# Design review: a minibinder against a Tessaracoccus antarcticus DUF3558 protein

The starting design was a helical, 67-residue minibinder that lay across loops and a helix of its target, a DUF3558 domain-containing protein from Tessaracoccus antarcticus. All structures and binding outcomes here were computed, not measured.

Target sequence: MLAAFTLASCTMTGNGVLPSPSPPETPISSPVDPPSPSAGEPTDDVFVPEDFDWGEFPPKSFENLKDLADPVFPETVLTYTLESSSPSSSLSIGSYVDPAAVATMQASVYSSPFIYKTIVEGLVGPEYHGRPVCGRPESSPEQVTCVMIGQLGVLSVVTPAPLPIEDVATFTEAIYDLL

Starting design: NKKMKRYEKDLEGFLLARMMKSPPNPESLEEIIETPEFKKHFGKLYKKYPDKVRKALEKHFKEIFNQ

Backbone model:
Amino acid sequence: MLAAFTLASCTMTGNGVLPSPSPPETPISSPVDPPSPSAGEPTDDVFVPEDFDWGEFPPKSFENLKDLADPVFPETVLTYTLESSSPSSSLSIGSYVDPAAVATMQASVYSSPFIYKTIVEGLVGPEYHGRPVCGRPESSPEQVTCVMIGQLGVLSVVTPAPLPIEDVATFTEAIYDLL
Amino acid sequence: NKKMKRYEKDLEGFLLARMMKSPPNPESLEEIIETPEFKKHFGKLYKKYPDKVRKALEKHFKEIFNQ
């Protein structure tokens, strides 16, 4: 079966296992401040980048990581224009097109850094291309995925068409800096 | 719009990562809680707020497993 599963639109779990349509969020504020409802509310971050098992691909620097917690997809990234977006508390997706190049990029932002290693380990031939780690799915070697970690999330950019990895990495860095 | 709290998002991300890596042998929540990876990242949180952490885990586990 064609695995292009745009997947992106919450079907990336293959045959729909773990579609991540957003559950509703509870309206909660930051910890410690008096307006917070309860001393028993868990509010501290649990992700400590220096203690995380990055496997072979830590970020090149832990400075200036974007938080990626509540992404707002820019209307324009390089020559690409936002065609659609699906905001969510768990997984936000922005689909981009460049009609002059007849090219598509799909940006997915996961709202937790804990998925980073699994995404990277699912790539064949992962390697740094600038800040992103890029590789190709085993089942679709023409596709490119580039991944960048944030403080509170993960950006993953996928193109279903055969684009040079460096073009996808450039798009990934550009959208990362705008998120 | 309702927002998940930070710890809930991180528990969900951890569960997603774990379930995607182990499809042929799904772990129970009790097995996941006992893993070194869970204890490393969430052990202090779980000890301090056991009911809230377990409630979030059960919610996310059901959502991931049933959807």

Binder F14, H41 and F42 gathered around target F114, while binder Y7, L45 and Y49 rested against target P42. Along helix 1, D10 and E12 hydrogen-bonded to target S112 and S90, respectively. Binder lysines formed salt bridges with target E41, D70 and E121.

## Mutant 1

Predicted affinity (E to N at position 8): a large decline from the baseline, the starting design. Neither side chain at this helix 1 position held a steady target contact. The binder shifted, however, and its K3, M4 and Y49 lost target D70, S89 and E41, respectively. Asparagine suits helices poorly, which may explain the indirect damage.

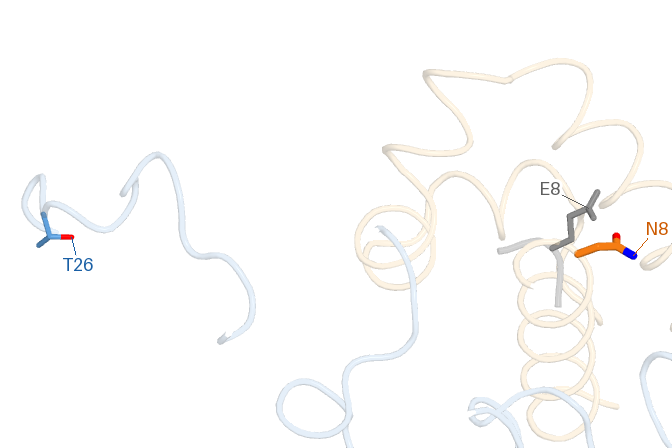
E to N at position 8 near target T26, with the old side chain gray, the new one orange and the target blue. Each close-up shows one of several predicted models, with close polar atoms joined by dashes; the discussion ignores those that don't recur across predictions.

## Mutant 2

For K to Y at position 2, K to R at 3, F to V at 42 and Y to V at 49, binding was expected to fall sharply. The mutant could not be placed reliably. The rings of binder F42 and Y49 had covered target F114 and P42, and valine was perhaps too short to replace them, though no substitution was isolated.

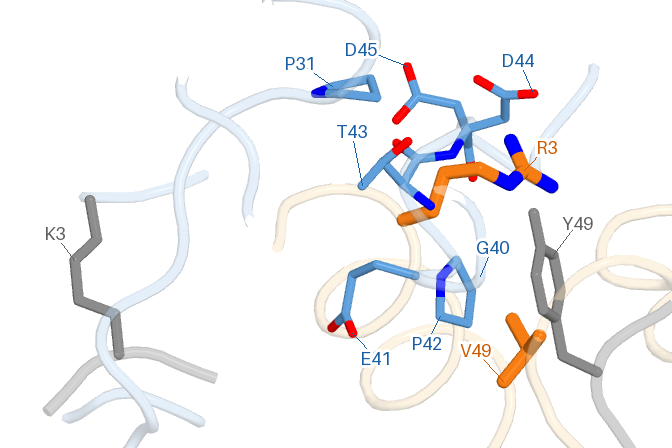
K to R at position 3 and Y to V at 49, overlaid on the earlier pose near target P31 and G40 through D45.

## Mutant 3

With K to H at position 2 installed, the binder was predicted to be about equivalent, and the baseline stayed. The loop lysine had no steady partner, and histidine only grazed target S89. The pose shifted, costing binder K52 its hydrogen bond to the target G40 backbone.

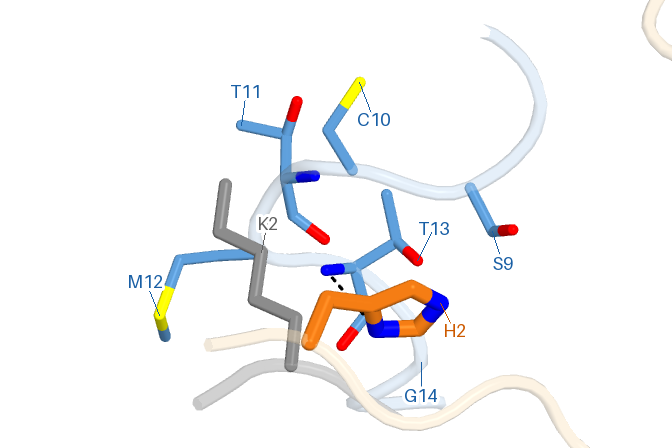
K to H at position 2 near target S9 through G14, with the old binder overlaid on the new pose.

## Mutant 4

In modelled binding, K to G at position 2, M to N at 4, R to L at 6 and Q to L at 67 made the binder far inferior to the baseline. No dependable pose emerged. Binder M4 had touched target S89, and binder R6 had hydrogen-bonded to the backbone of target S111 and L152. Leucine's side chain cannot make those bonds, one possible cause among several.

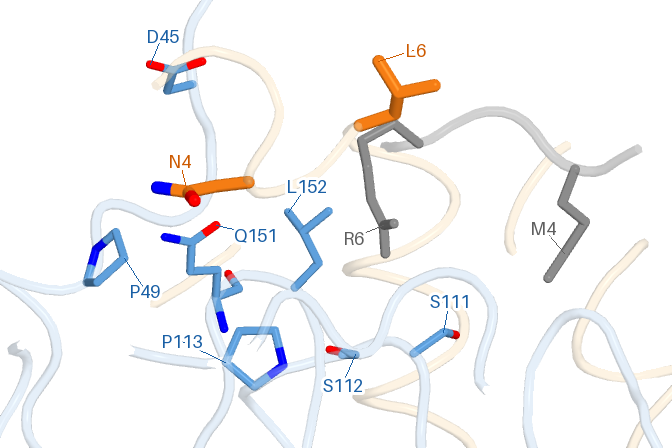
R to L at position 6 and M to N at 4, with target residues including S111, S112 and L152.

## Mutant 5

The mutant with H to W at position 41 was predicted to engage the target more strongly than the baseline did, and replaced it. Histidine, in helix 3, had contacted target F52 and F114. Tryptophan kept both and reached V46, F47, V48 and D51 as well. Its larger ring probably buried more of this mostly hydrophobic patch, outweighing the hydrogen bond from binder R6 to target L152 lost as the pose shifted.

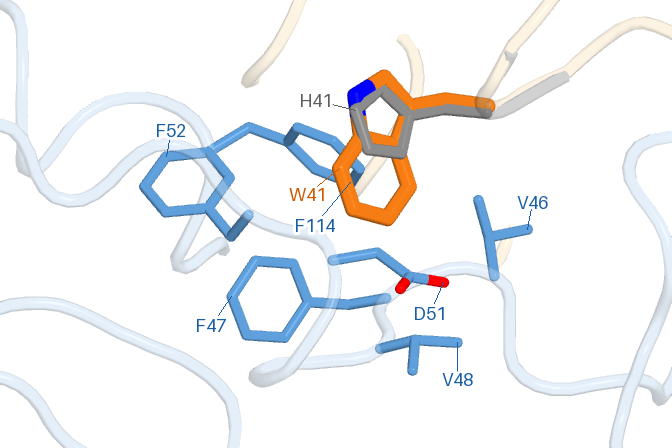
H to W at position 41 among target V46, F47, V48, D51, F52 and F114, with the old binder overlaid on the new pose.

## Mutant 6

Predicted affinity (Y to E at position 49): a steep decline from the baseline. The loop tyrosine had lain against target E41 and P42, whereas glutamate found no lasting partner. The binder moved, separating its K5 and Y7 from those same residues. Trading a ring for a negative charge probably suited this acidic loop poorly.

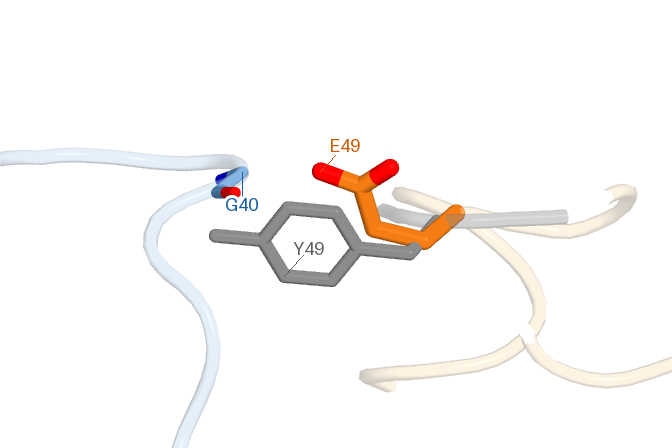
Y to E at position 49 near target G40, with the old binder overlaid on the new pose.

## Mutant 7

For E to L at position 12, binding was expected to hold roughly level, leaving the baseline unchanged. Leucine gave up the hydrogen bond to target S90 and only brushed that residue. In the shifted pose, binder R6 regained its bond to target L152, but binder K21 approached the like-charged target K117. Gains and losses may have cancelled.

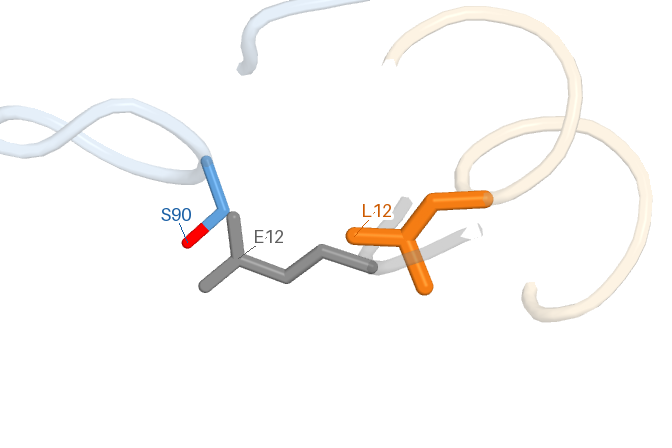
E to L at position 12 beside target S90.

## Mutant 8

With V replacing E at position 12, the binder was predicted to be superior and became the baseline, retaining W41. Valine nestled against target S90 where glutamate had hydrogen-bonded, although binder K5 lost its salt bridge to target E41. Since leucine had brought no gain, valine's compact, branched shape probably mattered more than hydrophobicity alone.

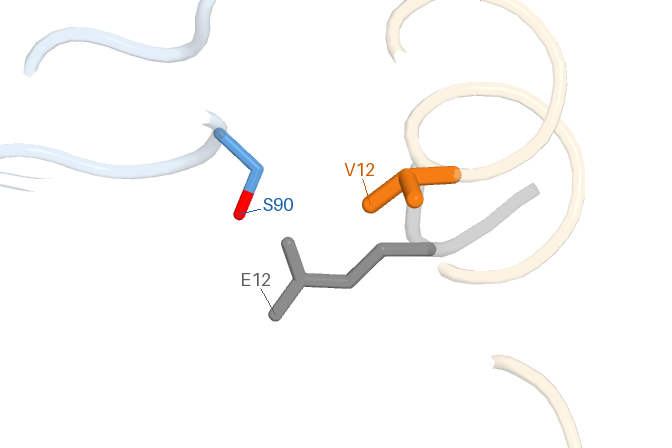
E to V at position 12 beside target S90.

## Mutant 9

In computed binding, Y to W at position 7, M to R at 20, W to N at 41 and N to G at 66 left the binder far below the baseline. Of the broad patch under W41, asparagine retained only target F114. Binder R20 gained a hydrogen bond to target Y110 but lost I115, and the pose shifted. Uncovering the patch was a plausible cause, though not separable from the other changes.

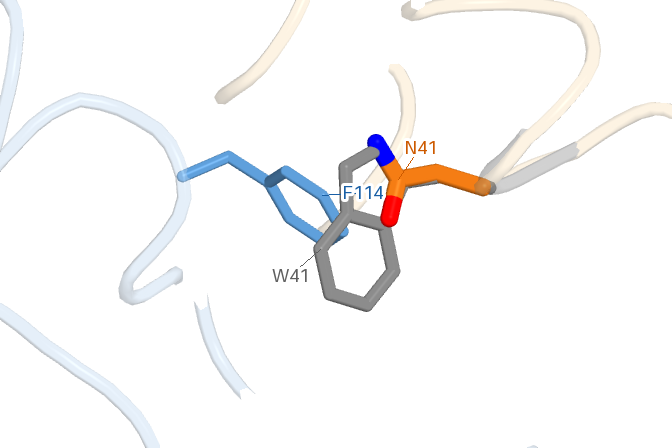
W to N at position 41 beside target F114, with the old binder overlaid on the new pose.

## Mutant 10

The mutant with Y to W at position 7, P to D at 24, T to S at 35 and H to Q at 60 was predicted to engage the target more strongly than the baseline did. All four substitutions were carried forward. Binder W7 kept tyrosine's contact with target P42 and added a hydrogen bond to its backbone, while the other three made no steady target contact. As the pose adjusted, binder K9 reached target S89 and binder D10 reached target V46, although some packing by binder M4 and L16 was lost. W7 offered the most direct explanation but was never tested alone.

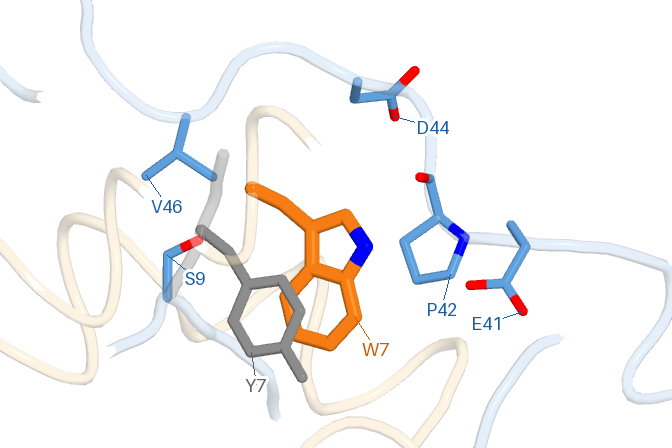
Y to W at position 7 near target E41, P42, D44 and V46.

## Mutant 11

Predicted affinity (E to N at position 34, W to N at 41, Q to M at 60 and F to Y at 61): a large decline from the baseline. Binder N41 again reached only target F114, and the pose shifted. The other positions had no steady target contact before or after, which pointed toward the missing tryptophan without excluding effects on the fold.

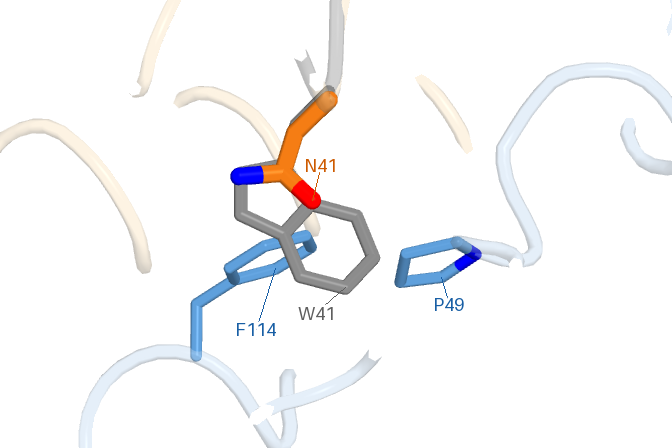
W to N at position 41 near target P49 and F114, with the old binder overlaid on the new pose.

## Mutant 12

For M to K at position 20, binding was expected to fall steeply. Methionine, in helix 1, had rested on target I115. Lysine touched both I115 and T118, but the binder adopted a different pose. A charge was probably unwelcome on this largely nonpolar stretch, consistent with the earlier mutant containing R20.

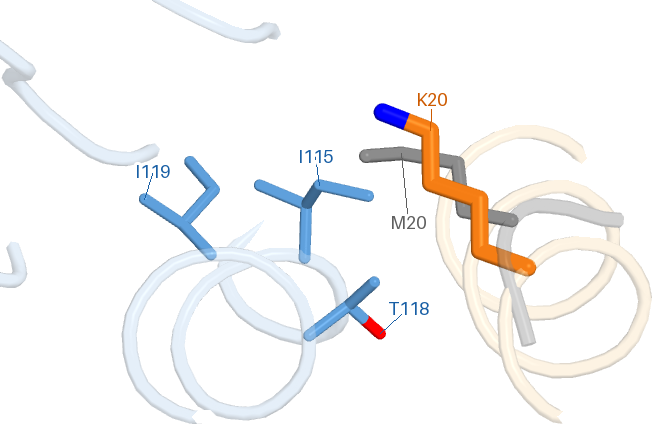
M to K at position 20 near target I115, T118 and I119.

## Mutant 13

With D to K at position 10 installed, the binder was predicted to be far inferior, and its placement became uncertain. Aspartate had hydrogen-bonded to target S112 while fitting against V46 and F114. A long, positive side chain presumably could neither fit there nor accept that bond.

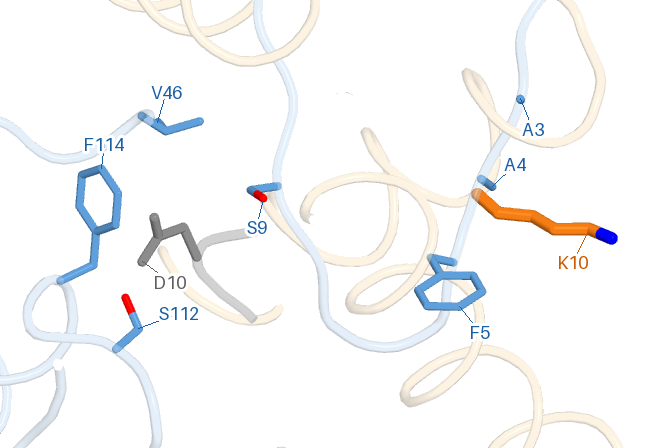
D to K at position 10, overlaid on the earlier pose near target V46, S112 and F114.

## Mutant 14

In modelled binding, Y to L at position 46 made the binder much weaker than the baseline, with no reliable pose. This loop tyrosine had no steady target contact, so the interface did not explain the result. It may have supported the binder's own fold.

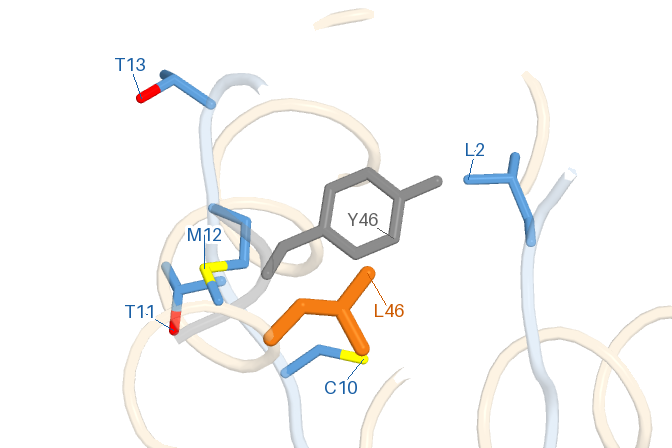
Y to L at position 46, overlaid on the earlier pose near target L2 and C10 through T13.

## Mutant 15

The mutant with K to E at position 2, L to I at 15, F to H at 38 and L to Q at 45 was predicted to engage the target far less strongly than the baseline did. Binder L45 had pressed against target P42, whereas glutamine merely skimmed target G40 and V46 in a different pose. Lost nonpolar packing may have contributed, as may internal changes at positions 15 and 38, which lacked steady target contacts.

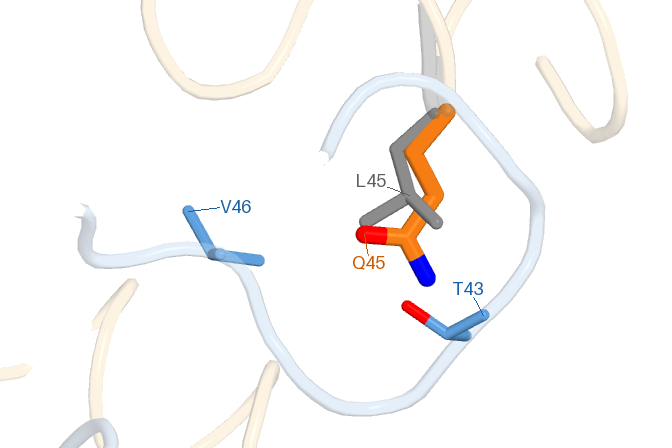
L to Q at position 45 near target T43 and V46, with the old binder overlaid on the new pose.

## Mutant 16

Predicted affinity (W to T at position 7, W to N at 41, A to Y at 56 and E to I at 63): a severe decline from the baseline. Binder T7 lost target P42, binder N41 kept only target F114, and the binder sat differently. Positions 56 and 63, in helix 4, remained off the interface. Removing both large rings probably weakened two anchors together.

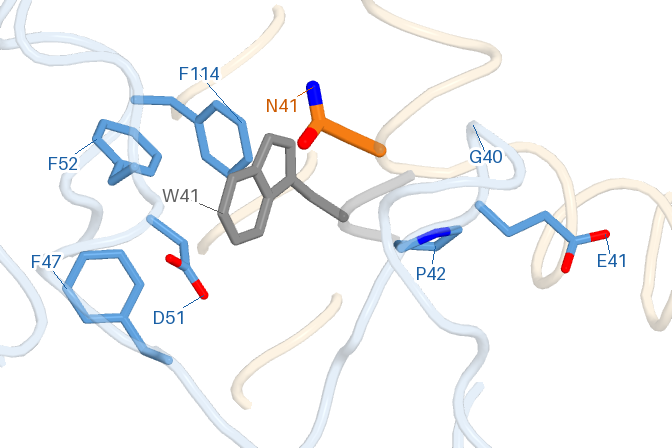
W to N at position 41, with target residues including F47, D51, F52 and F114.

## The final design

Mutant 10 was the best overall, with a confidently modelled interface and far better predicted binding than the start. It carried W7, V12, D24, S35, W41 and Q60.

Final sequence: NKKMKRWEKDLVGFLLARMMKSPDNPESLEEIIESPEFKKWFGKLYKKYPDKVRKALEKQFKEIFNQ

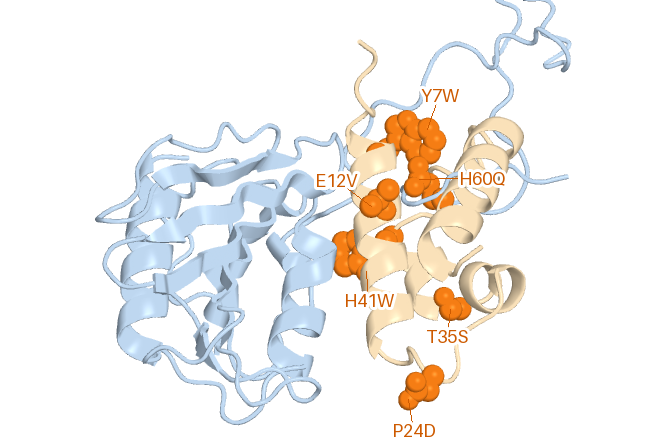
The final complex, with the target pale blue, the binder pale orange and side chains that differ from the start as orange spheres.

## What the target wanted

The predictions favored a large aromatic at binder position 41, spanning the patch around target V46, F52 and F114, with binder F14 and F42 alongside. A second cluster, binder W7, L45 and Y49, covered target P42. On helix 1, they favored compact valine at 12, uncharged methionine at 20 and a short hydrogen-bond acceptor at 10. The best design also kept the hydrogen bonds from binder R6 to the target backbone, and lysines facing target E41 and D70.

The predictions disfavored lysine at binder positions 10 and 20, glutamate at 49, and every combination containing asparagine at 41. Binder E8 and Y46 also appeared worth keeping, although neither steadily touched the target.